The target was an NlpC/P60 domain-containing protein from Micrococcaceae, possibly just one domain of it: MLAAAYGQLGMTQDCTVLVERALGAAGKPVGDLGPRQFLNHGTVVGDPQPGDMVVQSGHVGIYAGNGQVISSGMNGANQTVVHPLSWLTATGGVTFVRA

The starting binder was an antibody Fv: VH: EVQLQESGAELVRPGTSVKMSCKAAGYTFTSYNMGWVKQRPGHGLEWIGDIVPEVGVTNYNEKFKGKATLTADTSSSTAYMQLSSLTSEDSALYYCARLQVLGVVYFDYWGQGTLVTVSA VL: DIVMTQSPASLSASVGETVTITCRASENIDGFLTWYQQKQGKSPQLLVYNADELEEGVPSRFSGSGSGTQFSLKINSLQPEDFGSYYCQHMYNLPRTFGTGTKLEIK

The predicted pose of the binder on its target:
Amino acid sequence: MLAAAYGQLGMTQDCTVLVERALGAAGKPVGDLGPRQFLNHGTVVGDPQPGDMVVQSGHVGIYAGNGQVISSGMNGANQTVVHPLSWLTATGGVTFVRA
Amino acid sequence: EVQLQESGAELVRPGTSVKMSCKAAGYTFTSYNMGWVKQRPGHGLEWIGDIVPEVGVTNYNEKFKGKATLTADTSSSTAYMQLSSLTSEDSALYYCARLQVLGVVYFDYWGQGTLVTVSA
Amino acid sequence: DIVMTQSPASLSASVGETVTITCRASENIDGFLTWYQQKQGKSPQLLVYNADELEEGVPSRFSGSGSGTQFSLKINSLQPEDFGSYYCQHMYNLPRTFGTGTKLEIK
Repeated sequence: MLAAAYGQLGMTQDCTVLVERALGAAGKPVGDLGPRQFLNHGTVVGDPQPGDMVVQSGHVGIYAGNGQVISSGMNGANQTVVHPLSWLTATGGVTFVRA
Repeated sequence: EVQLQESGAELVRPGTSVKMSCKAAGYTFTSYNMGWVKQRPGHGLEWIGDIVPEVGVTNYNEKFKGKATLTADTSSSTAYMQLSSLTSEDSALYYCARLQVLGVVYFDYWGQGTLVTVSA
Repeated sequence: DIVMTQSPASLSASVGETVTITCRASENIDGFLTWYQQKQGKSPQLLVYNADELEEGVPSRFSGSGSGTQFSLKINSLQPEDFGSYYCQHMYNLPRTFGTGTKLEIK
């Protein structure tokens, strides 16, 4: 999960494509999913670890540790970057899912 | 002050390998990626690849797969590039460049370059 | 691969003139374009990122513009220290390709 997310930095893609590719690299291929559907592809956890999915109703990313997330769609476009978790929690609650 | 200090010029024979270094100072090495770029007169600039020092993940330009190998040593804040099976086409100036990935993606600081000359 | 084409390949201009260098991408790159300056015998230096964001310390006579496939770098009131080569580069996907380069000569 985490290594695959780092390998996608600087790619332009939808937020779901980033996480679908990371799941595929972890041996858990999925189809074309909406952000909330990632809740069904692992175990909800309270304390996130690097590599866990960060799920919102309209967004999904991968937790990188130390309060940082790798996701697409957070810089006004669909570029894959590292950003603070606070960018997501400022818009609503997040759910951490371990694949 | 961000500094990228590359290793010195190399004069090498065809068919051999060379390994160059890029020592980083003035920033947290593991918070940024490191890219490598080739420059030849008349051929402009070519991106070789990037490395993520924290986890060792690499991305290569397909043209350089099998030619270049990127590694990093976080304890010494040093990135490395090895070029194998050298030919005259590998004679060039090679830069390391720091890749910003926090909120945006671009090369912000460049090393001085390592000149490689492959001579029969 | 996204091909980046710069125009002109070389340009001669006098001090005090305004020059514009263009960069064309073969595919849409949104605004993910970077401009570098390389003076003779030196490494590249960042001028502009995200098409129009000026790097700290770069003189305000430099400006970038464009989106999609068409981009420009403008240098107002050209100074002697501005001669050298200019390269664009996209950060839209992999591989990260550079433009063909523009050599700016002061004459």

HC and LC mark the binder's heavy and light chains, and residues without either prefix belong to the target. Numbering is sequential along each chain, not an antibody scheme. All structures and outcomes were computed, with each edit's effect inferred from a predicted complex rather than measured.

The site joined two stretches of the target. One ran from a helix bearing A3, Y6 and G7 into the loop from L9 to T12. The other ran from the loop holding N75, A77 and Q79 through a strand, V81 to P84, to helical W87. Initially CDR-H2 covered the first helix, CDR-H3 paired with the backbone of V82, and the light chain met the loops. Each candidate was built on the best design so far, the baseline, and compared with it.

## Candidate 1: HC 101 and LC 32

When HC V101T and LC F32W were modeled together, the complex was strongly destabilized. HC V101, in CDR-H3, had rested against L9 and paired with the V82 backbone, while LC F32, in CDR-L1, had covered A77 and Q79. The variant could not be placed reliably. Either a hydroxyl beside L9 or a larger ring against the loop might have been responsible.

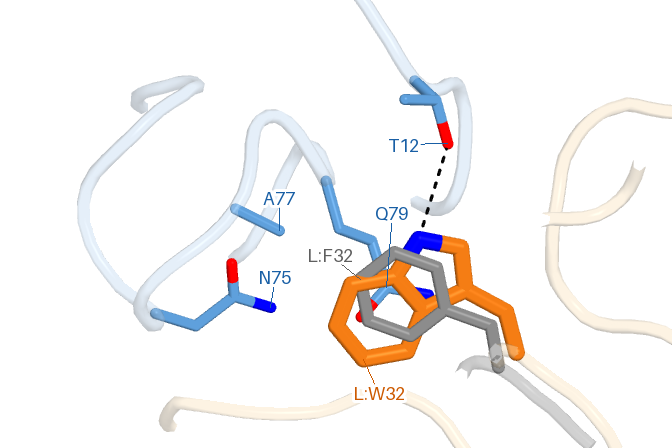
LC F32W is shown near target T12, N75, A77 and Q79, with the old side chain gray, the new one orange and the target's residues blue. Only one of the repeated predictions is pictured each time, with dashes for its possible hydrogen bonds; the text follows the consensus of the predictions, so the two can differ.

## Candidate 2: LC 92

LC Y92K produced much looser predicted binding than the baseline. This CDR-L3 tyrosine had lain against T12 and hydrogen-bonded to it through its backbone. No dependable pose emerged with lysine, whose flexible, charged side chain probably supported that arrangement poorly.

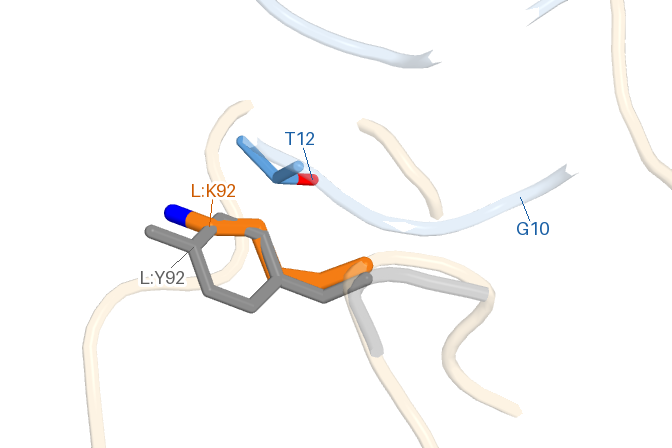
LC Y92K is shown with target G10 and T12.

## Candidate 3: HC 102 and 103

For HC L102F with HC G103V, the result was a predicted gain in binding. In CDR-H3, the leucine had contacted only V82, whereas phenylalanine extended along the strand to H83 and P84. Valine kept glycine's backbone pairing with V82, added a backbone hydrogen bond to N75 and reached W87. Both seemed to cover more nonpolar surface, though their contributions could not be separated. Both edits entered the baseline.

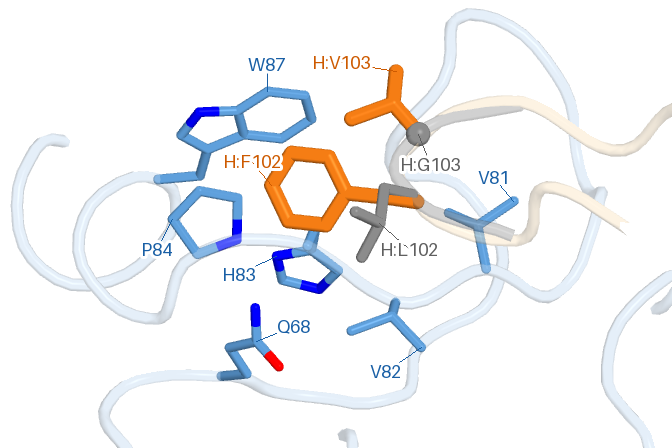
HC L102F and HC G103V are shown with target Q68, V81, V82, H83, P84 and W87.

## Candidate 4: HC 104 and LC 94

With HC V104F and LC L94F, computed affinity appeared higher. HC V104 had only grazed V81, but the phenylalanine settled against N75, where a flat ring could plausibly lie along the amide. In CDR-L3, LC F94 contacted M11 just as leucine had. The pair was carried forward, with neither edit tested alone.

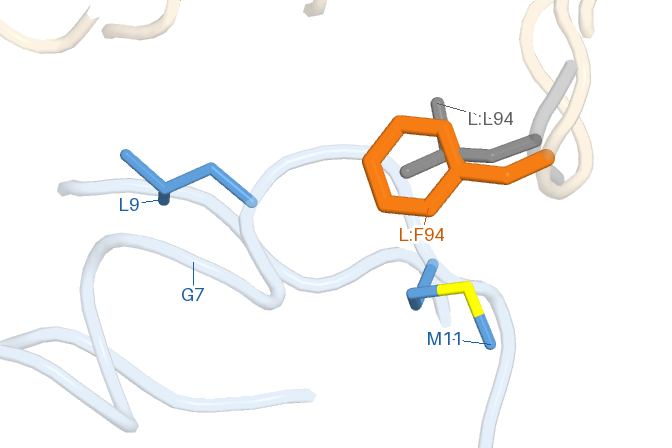
LC L94F is shown with target G7, L9 and M11.

## Candidate 5: LC 92

Predicted binding strength for LC Y92V was far below the baseline's. Valine kept the backbone-to-backbone bond with T12 but lost the other hydrogen bond and the packing. A side chain branched so near the backbone may have distorted the loop, besides lacking the ring's reach.

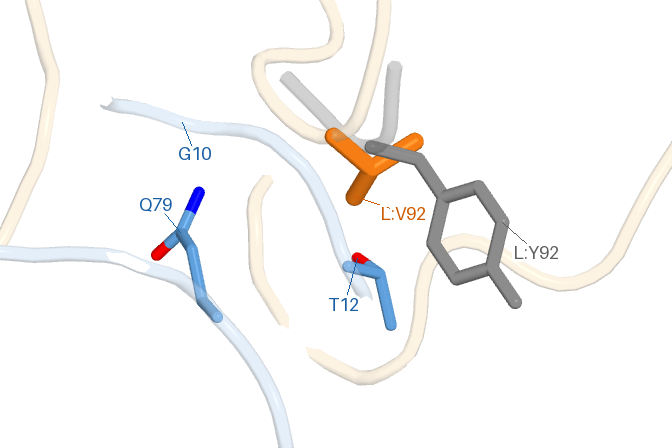
LC Y92V is shown with target G10, T12 and Q79.

## Candidate 6: HC 102 and LC 94

The variant with HC F102P and LC F94Q was predicted to engage the target much less strongly. The edits removed the rings lying along V82 to P84 and against M11, and no reliable pose remained. Proline might have disrupted the neighboring backbone pairing, and glutamine put a polar group beside methionine.

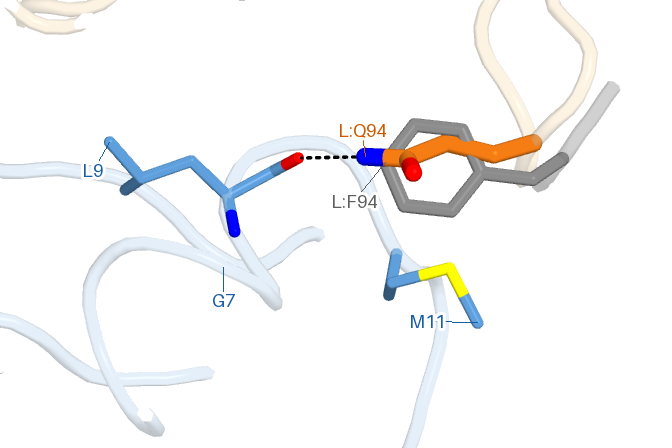
LC F94Q is shown with target G7, L9 and M11.

## Candidate 7: LC 94 and 96

Modeling LC F94M with LC R96L greatly destabilized the complex, leaving its arrangement uncertain. LC F94 had contacted M11, while LC R96 had only brushed L9 and G10. Methionine kept position 94 nonpolar, so losing arginine's charge and hydrogen-bond donors was a plausible cause, but the pair could not establish that.

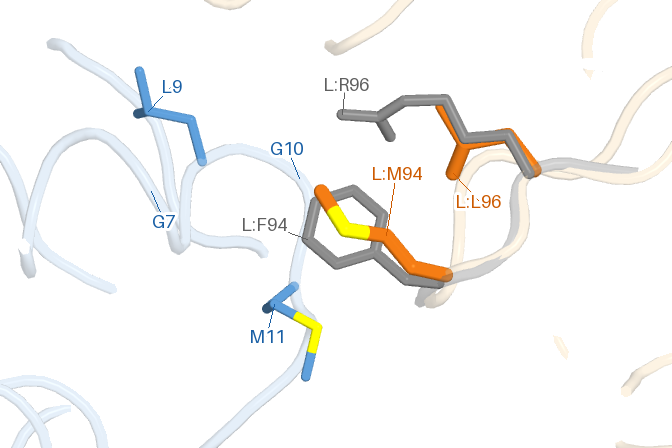
LC F94M and LC R96L, laid onto the earlier design's pose, are shown with target G7, L9, G10 and M11.

## Candidate 8: LC 94

LC F94P gave roughly equivalent predicted binding. Proline only skimmed G10 and M11, but neighboring LC N93 gained a hydrogen bond to the T12 backbone, perhaps offsetting the lost packing. An aromatic ring therefore seemed dispensable here, although the baseline kept phenylalanine.

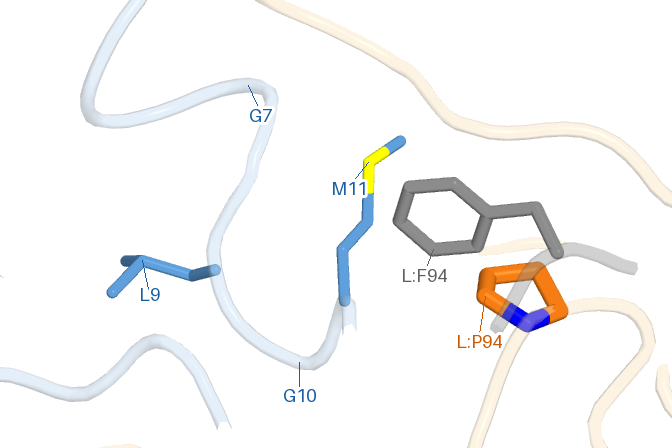
LC F94P is shown with target G7, L9, G10 and M11.

## Candidate 9: LC 30

For LC D30G, the computed result was a loss of binding relative to the baseline. The CDR-L1 aspartate had made only glancing contact with T12 and A77, and glycine made no lasting contact. So small a change hardly explained the result, though glycine may have loosened the loop carrying LC F32.

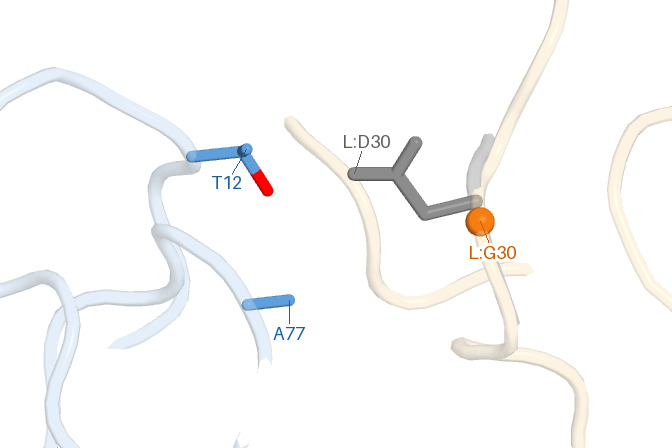
LC D30G is shown with target T12 and A77.

## Candidate 10: LC 32 and 92

With LC F32R and LC Y92L, predicted affinity was much lower. The rings against A77, Q79 and T12 were replaced at once, and the variant found no convincing pose. Neither charged arginine nor branched leucine offered a flat aromatic face, but the blame could not be divided.

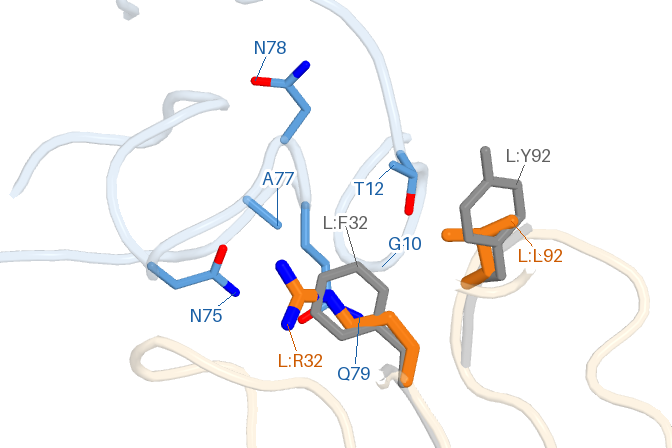
LC F32R and LC Y92L, laid onto the earlier design's pose, are shown with target G10, T12, N75, A77, N78 and Q79.

## Candidate 11: HC 57 and 103

Modeled binding for HC V57I with HC V103A seemed weaker than the baseline's. In CDR-H2, isoleucine contacted A3 as valine had. Alanine preserved the backbone bonds to N75 and V82 but no longer reached W87, making that lost nonpolar contact the likelier explanation.

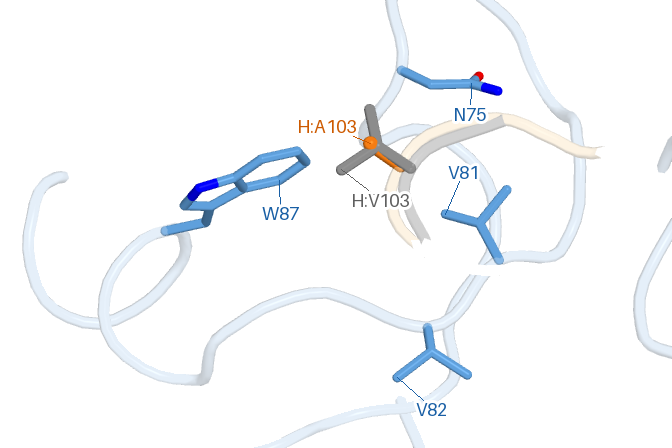
HC V103A is shown with target N75, V81, V82 and W87.

## Candidate 12: HC 104 and LC 30

The variant carrying HC F104Y and LC D30F was expected to engage the target far less strongly, and it had no trustworthy pose. One edit added a hydroxyl to the ring against N75. The other put a bulky ring in place of the aspartate near T12 and A77. Either could have crowded the interface.

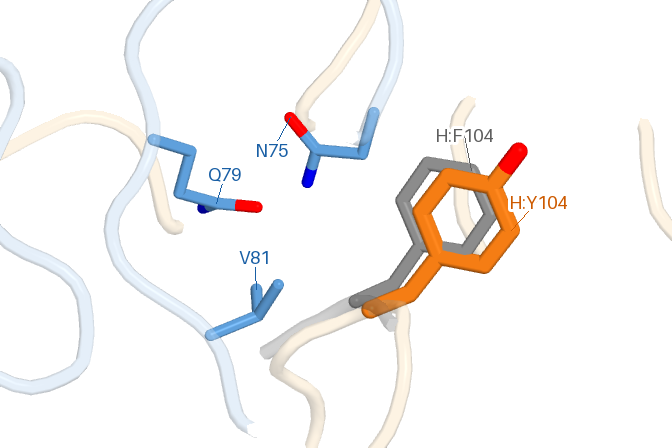
HC F104Y is shown with target N75, Q79 and V81.

## Candidate 13: LC 91

When LC M91F was modeled, the complex was stabilized. The backbone hydrogen bond from this CDR-L3 position to Q79 persisted, and LC N93 came to rest against M11. The ring made no new target contact itself, so it may have helped by shaping the loop. The edit joined the baseline.

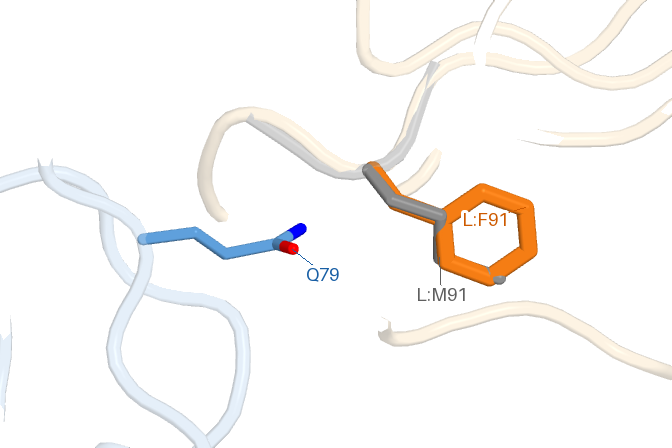
LC M91F is shown with target Q79.

## Candidate 14: LC 32

LC F32I produced much looser predicted binding. Isoleucine still contacted Q79 but lost A77. LC N93 also left M11, and LC R96 lost a hydrogen bond it had been making to the L9 backbone. Hydrophobicity alone appeared insufficient, and phenylalanine's shape may have helped seat the whole light chain.

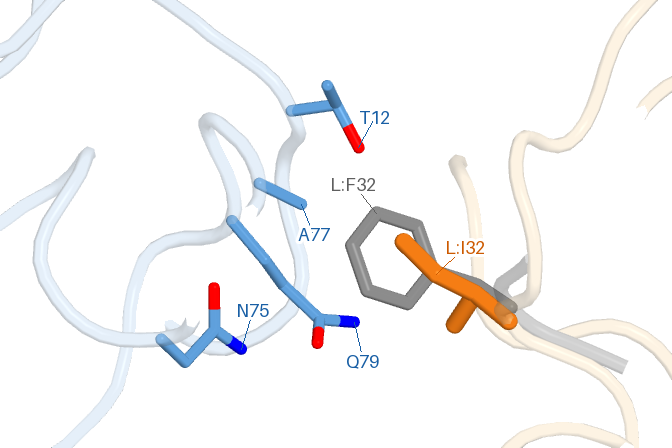
LC F32I is shown with target T12, N75, A77 and Q79.

## Candidate 15: HC 103 and LC 92

HC V103A with LC Y92A resulted in a predicted loss of binding. Both alanines kept their backbone hydrogen bonds but gave up packing, against W87 and T12 respectively, and LC N93 lost M11. New contacts from HC N59 to G7 and LC D30 to A77 did not compensate. The decline was milder than with lysine or valine at LC 92, albeit on a different baseline, suggesting that preserving the backbone bonds limited the damage.

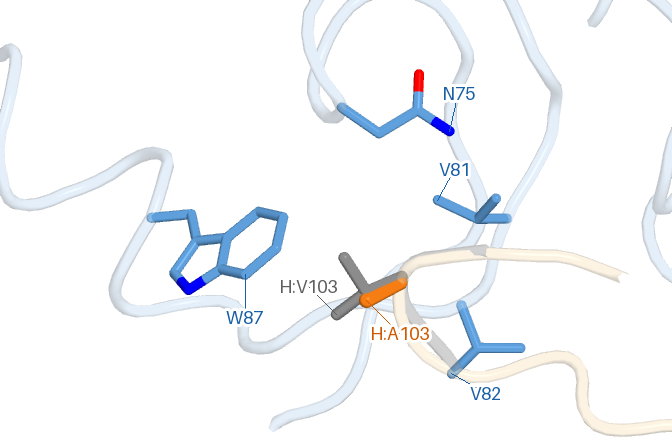
HC V103A is shown with target N75, V81, V82 and W87.

## Candidate 16: HC 101 and LC 91

With HC V101L and LC F91S, computed affinity fell sharply and the pose became unreliable. Both positions had made backbone hydrogen bonds, to V82 and Q79 respectively. Leucine might have fitted poorly beside L9, or serine might have left CDR-L3 without nonpolar support.

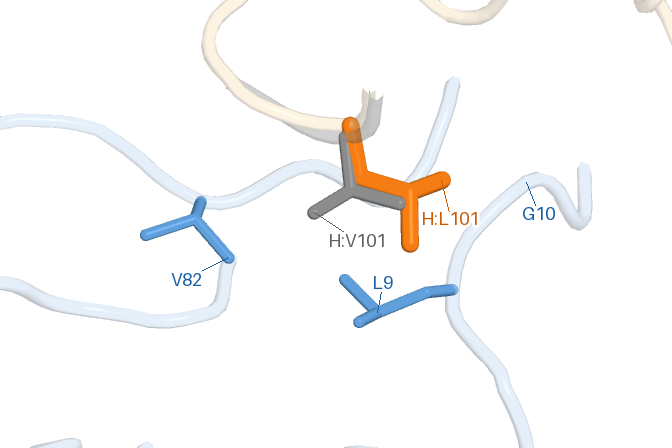
HC V101L is shown with target L9, G10 and V82.

## Candidate 17: HC 33

Predicted binding strength for HC N33V was higher than the baseline's. This CDR-H1 position only grazed L9 before and after, but HC V57 shifted from A3 to Y6 and G7. A nonpolar residue near L9 may have let CDR-H2 settle better, though the direct contacts explained little. The edit was kept.

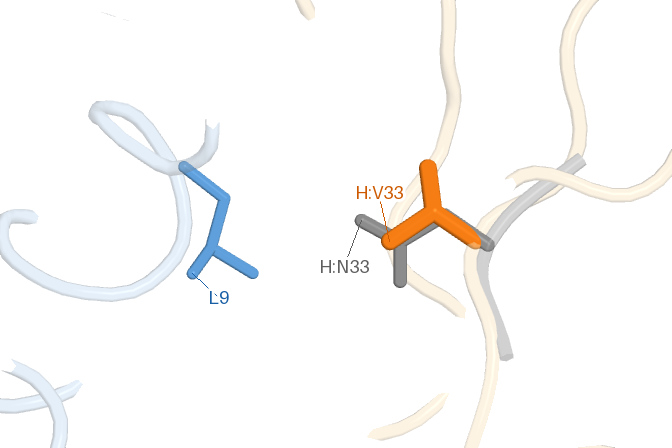
HC N33V is shown with target L9.

## Candidate 18: HC 54 and 104

The variant with HC E54K and HC F104P was predicted to engage the target much less strongly. In CDR-H2, lysine lay against Y6 as glutamate had. Proline gave up N75 and merely brushed Q79. HC F102 lost H83 and P84, and HC V103 traded its N75 hydrogen bond for packing against N75 and V81, while HC V105 gained a backbone bond to Q79. This suggested that proline had reshaped CDR-H3, although the charge reversal may also have mattered.

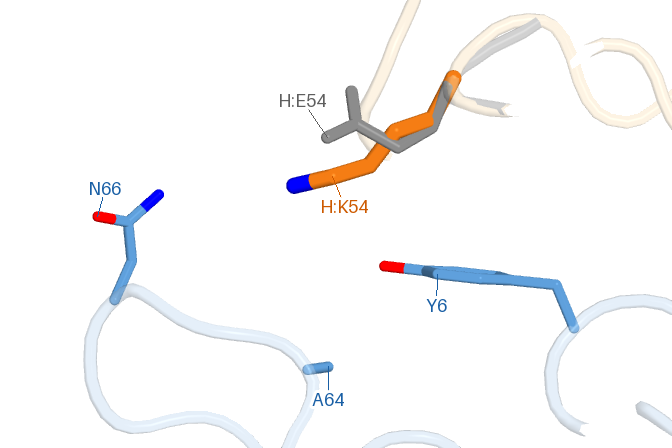
HC E54K is shown with target Y6, A64 and N66.

## The resulting design

The best design was candidate 17, which carried HC N33V, L102F, G103V and V104F with LC M91F and L94F. Its interface was confidently modeled and its predicted binding far exceeded the start's: VH: EVQLQESGAELVRPGTSVKMSCKAAGYTFTSYVMGWVKQRPGHGLEWIGDIVPEVGVTNYNEKFKGKATLTADTSSSTAYMQLSSLTSEDSALYYCARLQVFVFVYFDYWGQGTLVTVSA VL: DIVMTQSPASLSASVGETVTITCRASENIDGFLTWYQQKQGKSPQLLVYNADELEEGVPSRFSGSGSGTQFSLKINSLQPEDFGSYYCQHFYNFPRTFGTGTKLEIK

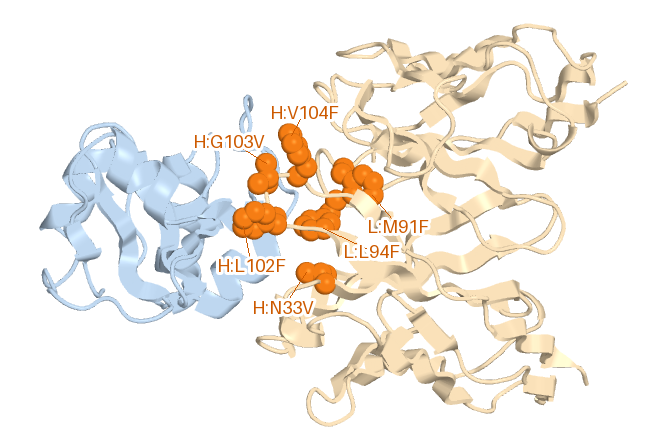
The whole final complex is shown with the target pale blue, the binder pale orange and side chains that differ from the start as orange spheres.

## What this target wants

The predictions favored backbone hydrogen bonds surrounded by well-fitted nonpolar side chains. In CDR-H3, that meant valines at HC 101 and 103 pairing with V82 and reaching L9 and W87, phenylalanines at HC 102 and 104 covering the strand and N75, and HC V105 against G10 and Q79. Around Y6, the preferred design used HC V52, E54, V55 and V57, with HC N59 bonded to G7 and a small nonpolar residue at HC 33.

On the light chain, the predictions favored phenylalanine at LC 32 over A77 and Q79, tyrosine at LC 92 against T12, and phenylalanine at LC 91. LC D30 was preferred to glycine, and LC R96 supplied a bond to L9. LC 94, beside M11, accepted phenylalanine or proline.

The clearest things to avoid were lysine or valine at LC 92, isoleucine at LC 32 and glycine at LC 30. Proline at HC 102 or 104, alanine at HC 103 and replacements for HC V101 also looked unfavorable, though these were only tested alongside other edits.